# Reshaping a nanobody against Arabidopsis WHY3

WHY3 is a chloroplast single-stranded DNA-binding protein from *Arabidopsis thaliana*. The site considered here spans strands, loops and part of a helix, mixing charged side chains with prolines and aromatic rings.

Target sequence: QNAEVSSPRFYVGHSIYKGKAALTIEPRAPEFVALESGAFKLTKEGFLLLQFAPAAGVRQYDWSRKQVFSLSVTEIGNLVSLGPRESCEFFHDPFKGKGSDEGKVRKVLKVEPLPDGSGRFFNLSVQNKLLNVDESVYIPITKAEFAVLISAFNFVLPHLIGWSAFANSIKPEDSNRLNNASPKYGGDYEWSR

The starting binder is a 121-residue nanobody: QWQLVESGGGLVQAGGSLRLSCTASGFTVSKNRMGWYRQTAGNEREWVALIVPNGDTFYADSVKGRFTISRDNAKNTVYLQMNSLKPEDTAVYYCTARPRTTGRTIVEDYWGQGTPVTVSS

A model of the two together, with the target as the first chain:
């Protein structure tokens, strides 16, 4: 189980500001649990938190009215693999499987190209019957802005699946000094000696 | 079948105004992303204005403050009010509509035939 949740050392993200809305995208770290062996096992993949805030005036945004959407690793994969003319849609029910509140909140994120290829719309629609919210936010993302997002998404994906923890554990070792240090692995290895 | 019919183009002096209209049939303008694009000879089409289902409007920098997109849902019609026209605004103006889609798909927007606008010095 996780020993404890610590405060992040860094709050990072990327923001795109437009006349009608702003979009902030922030990575959220994967979660691990310590095993009795002293190893760590991934328990939850990380995700990207998308936050849409409506404009409140010239270059001012009302973050108290923000709407949020959490992109999973698989959803990020669908986004980064989009062709230039493809659109995609992601649906979330945050109360799925939670009894009487299931179906009371419906969120739809749609990413669709502009007709001339000049960019894409990101559209988040939220119907929340618990709070009497029925809102839709559109933000136009230029080609250049989308390229920045795709580059960031591709970079962060290995971290969201916990592979940076593996990568950070790799240290150079002198194989000759480690004789008999690595036992043969069973049937999981395809090229053992 | 979806159809878009533009009207209102013509010849106008610099500094003048025109209002373009786009009447839709086969679908409801208020439920779809509607837009105006323009094309000069030898160039790619360029975005001018968009109106989305929630009523928000978006404009290219070159026309912001001068052009206004609007819609009349009772007439199923989208308008482009063009004020303070410049010779650089001379183009064929196209009305567009984006069909609503679900899932992952290739989107084919509908385009009208276009209405020419000429702004003379």
């Amino acid at each position: 189980q996780n020993a404890e949740v610590s405060s992040p050392r860094f709050y990072v993200g990327h923001s795109i500001y437009k006349g009608k809305a702003a979009l902030t995208i922030e990575p959220r770290a994967p979660e691990f649990v310590a095993l009795e062996s002293g190893a760590f096992k991934l328990t939850k993949e990380g995700f990207l938190l998308l936050q849409f805030a409506p404009a409140a005036g010239v270059r001012q945004y009302d973050w108290s009215r923000k709407q949020v959407f959490s992109l999973s690793v698989t959803e990020i994969g669908n986004l980064v693999s989009l062709g230039p003319r493809e659109s995609c849609e992601f649906f979330h029910d945050p109360f799925k499987g939670k009894g009487s509140d299931e179906g009371k909140v419906r969120k739809v994120l749609k990413v669709e190209p502009l007709p001339d290829g000049s960019g894409r719309f990101f559209n988040l629609s939220v119907q929340n019957k618990l709070l009497n919210v029925d809102e839709s936010v559109y933000i136009p993302i230029t080609k250049a802005e989308f390229a920045v997002l795709i580059s960031a998404f591709n970079f962060v994906l290995p971290h969201l699946i916990g592979w940076s923890a593996f990568a950070n554990s790799i240290k150079p070792e002198d194989s000759n000094r480690l004789n008999n240090a690595s036992p043969k692995y069973g049937g999981d290895y395809e090229w053992s000696r | 079948q979806w159809q878009l019919v533009e009207s209102g183009g013509g010849l106008v002096q610099a500094g003048g105004s025109l209002r373009l209209s786009c009447t839709a049939s086969g679908f409801t303008v208020s439920k779809n992303r509607m837009g105006w694009y323009r094309q000069t000879a030898g160039n790619e089409r360029e975005w001018v204005a968009l109106i989305v289902p929630n009523g928000d409007t978006f404009y290219a920098d070159s026309v912001k403050g001068r052009f206004t997109i609007s819609r009349d849902n009772a007439k199923n019609t989208v308008y482009l009010q063009m004020n303070s026209l410049k010779p650089e605004d001379t183009a064929v103006y196209y009305c567009t509509a984006r069909p609503r889609t679900t899932g992952r798909t290739i989107v084919e927007d509908y385009w009208g035939q276009g209405t020419p606008v000429t702004v003379s010095s």

Numbering runs sequentially along each chain, without an antibody scheme, and CDR1 to CDR3 are the binder's variable loops. Every structure and binding outcome here is computed, and none is measured. A script chooses the replacements, applying each set to the running best.

## R98F + R104Q

In CDR3, Arg98 forms a salt bridge with target Glu112. Arg104 forms another with target Glu86 and hydrogen-bonds to Asn78 and Ser81. Is this variant predicted to bind worse than the starting design?

Yes, far worse, and it is dropped. No reliable binding arrangement emerges. Losing two salt bridges is a plausible cause, though this pair cannot apportion the blame.

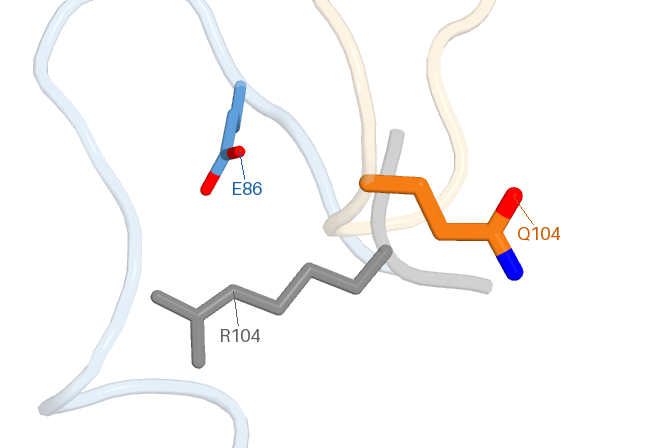
R104Q near target Glu86, with the old binder laid onto the new pose, the old side chain gray, the new one orange and the target blue. These views use one predicted model apiece and draw its polar contacts as dashes; only those that persist from model to model count as bonds in the text.

## V52L + T101W

Val52 in CDR2 rests against target Phe121 and Tyr138, while the backbone of CDR3's Thr101 hydrogen-bonds to target Lys110. Does enlarging both hurt or help predicted binding?

It hurts, so the starting design stays. Leu52 keeps both aromatic neighbours, but Trp101 lies against target Arg106, Val108 and Ser125 through Gln127, and the binder sits differently. The added bulk may not fit the original arrangement.

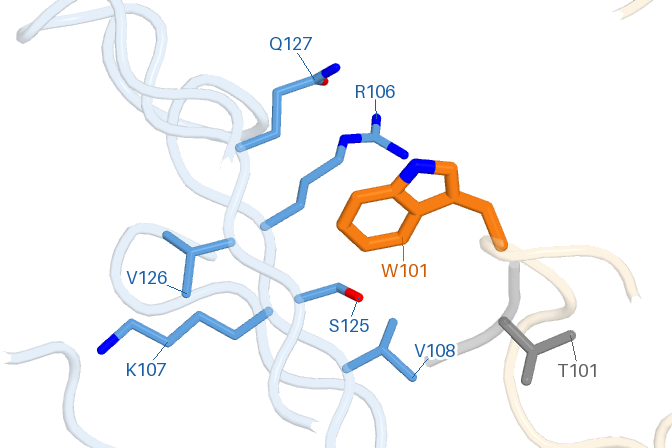
T101W near target Arg106, Val108 and Ser125 through Gln127, with the old binder laid onto the new pose.

## N54T + T105Q

Asn54 in CDR2 hydrogen-bonds to the backbone of target Ser136 and touches Tyr138. Thr105 in CDR3 pairs backbone to backbone with target Ser87. Does this variant lose predicted affinity?

No, it gains slightly and becomes the running best. Thr54 sits against target Ser136 and Tyr138 without the hydrogen bond, and Gln105 keeps the backbone pairing. Threonine's methyl group may suit the aromatic surface, but neither replacement is tested alone.

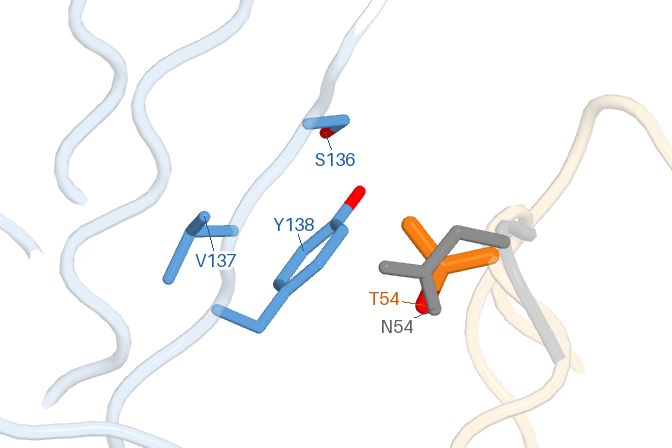
N54T beside target Ser136, Val137 and Tyr138.

## T102R + Q105T

In CDR3, Thr102 touches target Glu89, and Gln105, paired with target Ser87, reverts to threonine. Going by the prediction, would I regret ordering this variant?

No, modelled binding improves, and both replacements carry forward. Arg102 also touches Glu89, and the backbone pairing survives. A positive charge beside glutamate may help, although the unchanged contacts don't establish why the pair does better.

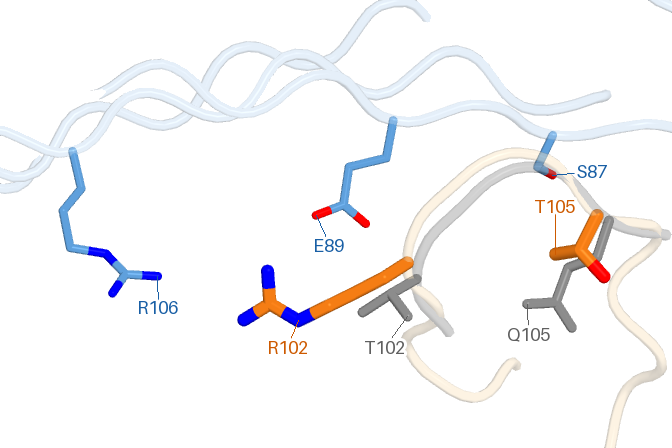
T102R + Q105T with target Ser87, Glu89 and Arg106.

## R33H + T101D

Arg33 in CDR1 now forms a salt bridge with target Glu112 and hydrogen-bonds to the Pro113 backbone. The binder's Thr101 holds target Lys110 through its own backbone. What happens to predicted binding when both change?

It probably stays level, so the running best stands. His33 hydrogen-bonds to target Glu112 and Tyr138, perhaps offsetting the lost salt bridge. Asp101 keeps the backbone bond.

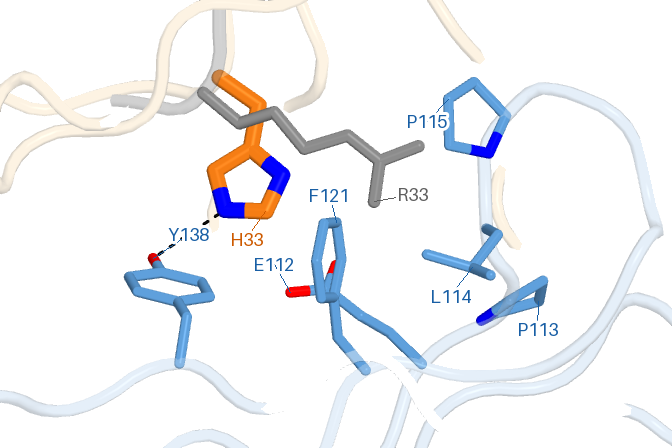
R33H among target Glu112, Pro113, Phe121 and Tyr138.

## R104Q

The binder's Arg104 hydrogen-bonds to target Ser81, lies against Leu82 and Cys88, and pairs its charge with Glu86. Is glutamine here likely to strengthen binding?

No, predicted binding is far weaker, and arginine stays. This replacement alone leaves the binder without a dependable placement. Glutamine is shorter and neutral, so it presumably cannot both reach the helix and satisfy the glutamate.

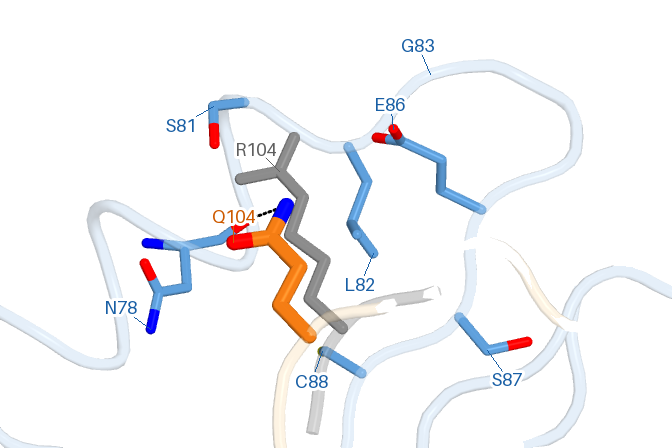
R104Q near target Asn78, Ser81, Leu82 and Glu86.

## R102K

The binder's Arg102 lies against target Glu89, and lysine retains its positive charge. Is this variant expected to bind worse than the running best?

No, they're comparable, and Arg102 is kept. Lys102 still touches Glu89, although the binder's Thr101 loses its backbone bond to target Lys110. Arginine's particular shape seems unnecessary here.

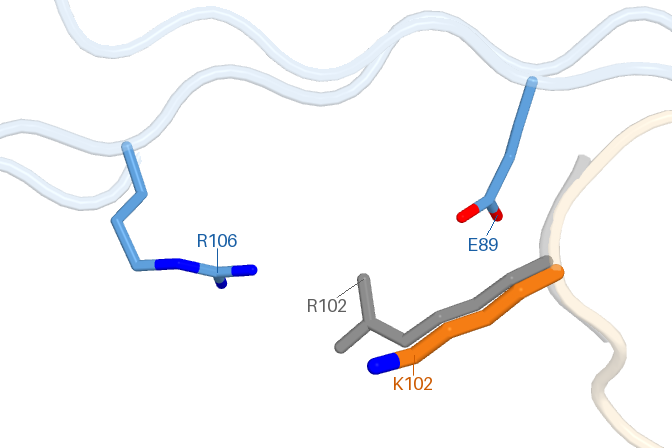
R102K beside target Glu89 and Arg106.

## P53V + R102Q

Pro53 in CDR2 rests on target Tyr138, and Arg102 in CDR3 on target Glu89. Does replacing them hurt or help modelled binding?

It hurts badly, and the variant is set aside with no convincing bound arrangement. Removing proline may loosen CDR2, and glutamine gives up a charge beside Glu89. Either or both could be responsible.

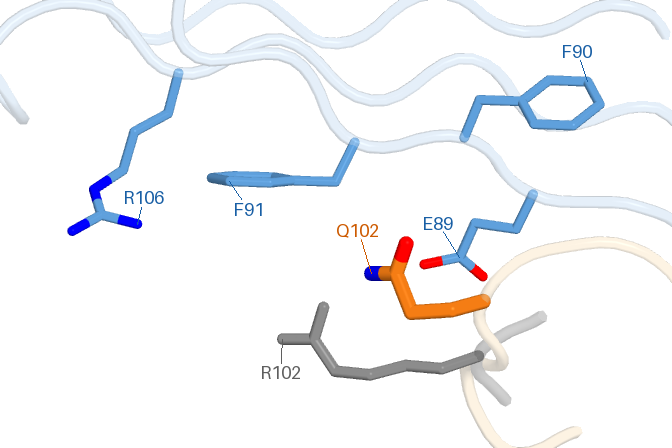
R102Q near target Glu89, Phe90, Phe91 and Arg106.

## R33L

Leucine can make neither of the links from the binder's Arg33, the salt bridge to target Glu112 and the hydrogen bond to Pro113. Does the variant lose computed affinity?

No, it gains affinity in the prediction and becomes the running best. Leu33 settles against target Pro115 and Phe121, while framework Tyr37 gains contacts with target Pro115 and Asp116. These two rings offer a nonpolar surface that apparently suits leucine better than arginine.

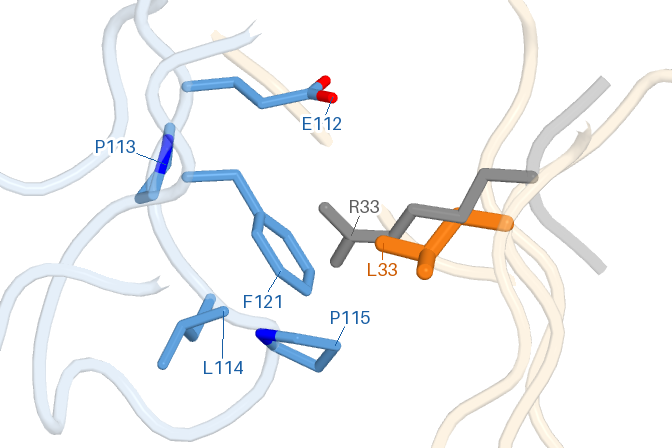
R33L among target Glu112, Pro113, Pro115 and Phe121.

## D56E + R98Y

Asp56 in CDR2 touches target Lys20. Arg98 in CDR3 bridges to target Glu112 and hydrogen-bonds to the Pro113 backbone, but lies near the target's positive Arg85. Would the prediction make me regret ordering this pair?

Probably, since computed binding gets far worse, and neither is kept. Glu56 still touches Lys20, and Tyr98 keeps the Pro113 bond but only rests against Glu112. The missing salt bridge is the likeliest cause, though D56E may contribute.

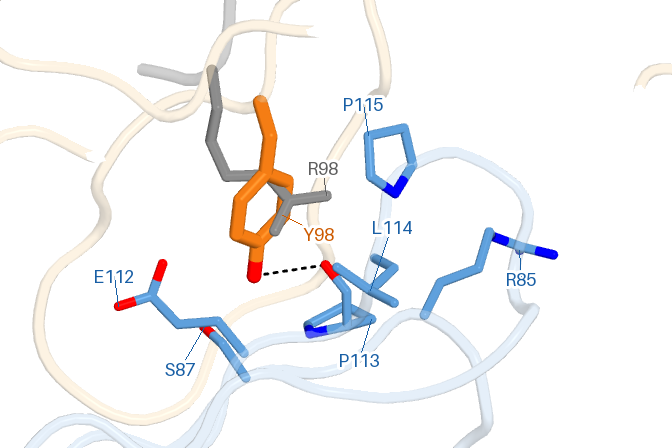
R98Y near target Arg85, Glu112 and Pro113.

## L33M + R102T

The binder's Leu33 contacts target Pro115 and Phe121. Its Arg102 now forms a salt bridge with target Glu89, close to the like charge of target Arg106. What happens to predicted binding with methionine and threonine instead?

It probably deteriorates, leaving the running best unchanged. Met33 keeps Phe121 but loses Pro115, and Thr102 only grazes target Glu89 and Lys110. Poorer nonpolar fit, the lost salt bridge or both could explain it.

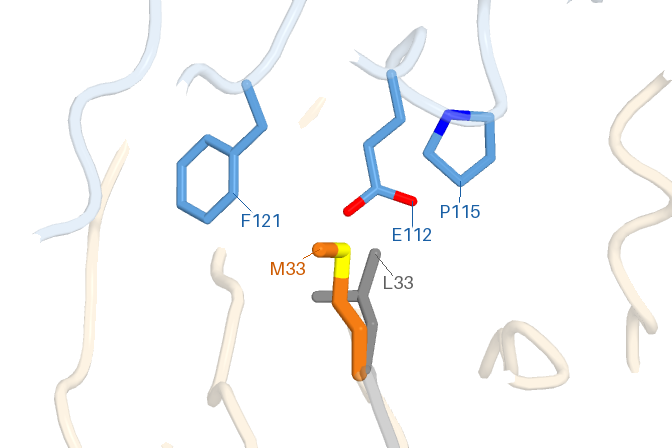
L33M beside target Glu112, Pro115 and Phe121.

## V52L + G103H

The binder's Val52 sits against target Phe121 and Tyr138, and the backbone of Gly103 in CDR3 hydrogen-bonds to target Glu89. Is this pair likely to strengthen binding?

No, it is predicted to weaken it and is dropped. Both positions keep their contacts, but the binder's Arg104 loses its hydrogen bond to target Asn78. Leucine may crowd the rings, or the loop may need glycine's flexibility.

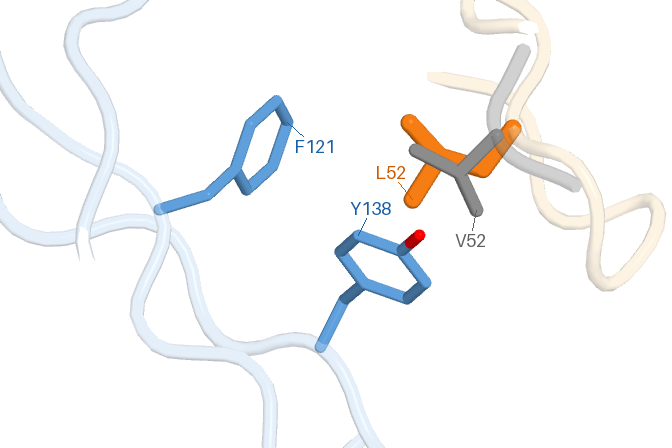
V52L against target Phe121 and Tyr138.

## K31L + R102T

Lys31 in CDR1 has no lasting contact with WHY3, while the binder's Arg102 bridges to target Glu89. Is this variant predicted to bind worse than the running best?

No, they're comparable, and nothing carries forward. Leu31 finds no stable partner either, and Thr102 just brushes Glu89. That salt bridge therefore looks dispensable, which points toward methionine in the L33M + R102T decline, unless Leu31 compensates here.

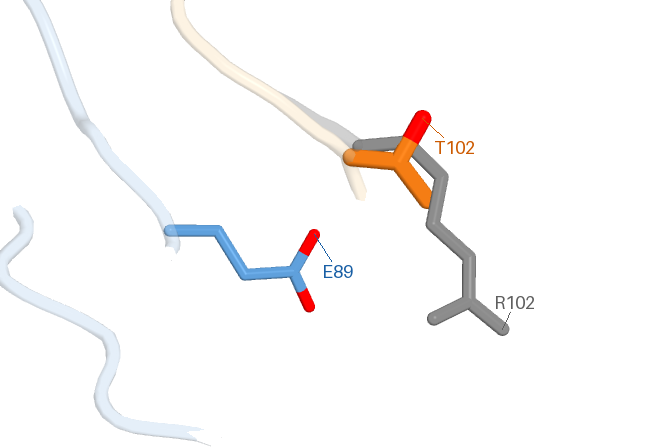
R102T beside target Glu89.

## V29I

Val29 in CDR1 makes no consistent contact with the target. Does the slightly larger isoleucine hurt or help predicted binding?

Neither, so valine stays. Ile29 also remains off the interface, which probably explains the indifference.

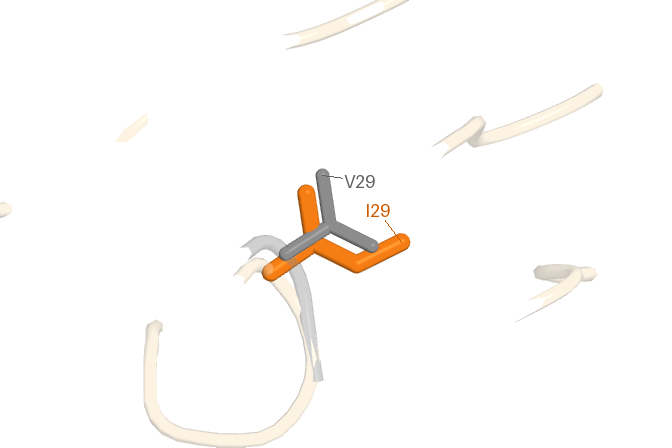
V29I, with no target residue close enough to be drawn.

## What WHY3 wants from a binder

The overall best carries R33L + N54T + T102R and is predicted to bind far better than the start, with a confidently modelled interface.

Its sequence: QWQLVESGGGLVQAGGSLRLSCTASGFTVSKNLMGWYRQTAGNEREWVALIVPTGDTFYADSVKGRFTISRDNAKNTVYLQMNSLKPEDTAVYYCTARPRTRGRTIVEDYWGQGTPVTVSS

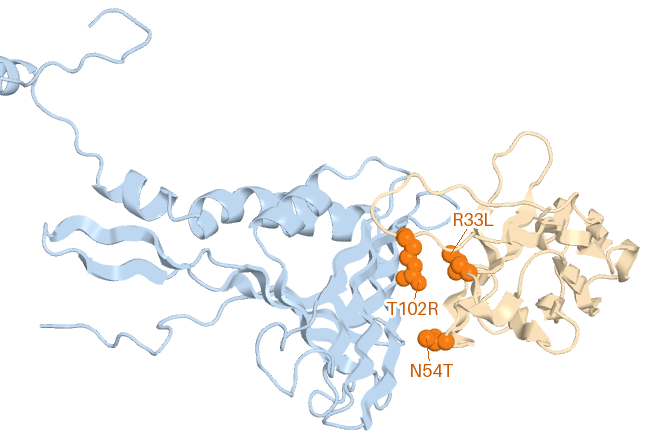
The whole final complex, with the target pale blue, the binder pale orange and side chains that differ from the start as orange spheres.

The predictions favor a CDR3 anchored by long, positive side chains. The clearest case is Arg104, which reaches target Glu86 and the neighbouring helix. Arg98, facing target Glu112, also looks important, though it is only ever replaced in pairs. Binder positions 101, 103, 105 and 107 add backbone hydrogen bonds. Position 102 is more forgiving, accepting lysine and, in one combination, threonine.

Around target Pro115, Phe121 and Tyr138, the predictions favor close nonpolar contact. Leucine at binder position 33 is the one gain traced to a single replacement. The binder's Tyr37, Leu50, Val52, Pro53, Thr54 and Phe58 cover the rest of this patch.

They argue against giving up the arginine at 104, and probably at 98. Extra bulk at 52, 101 or 103 and the loss of Pro53 also deserve caution, although that evidence comes entirely from paired replacements.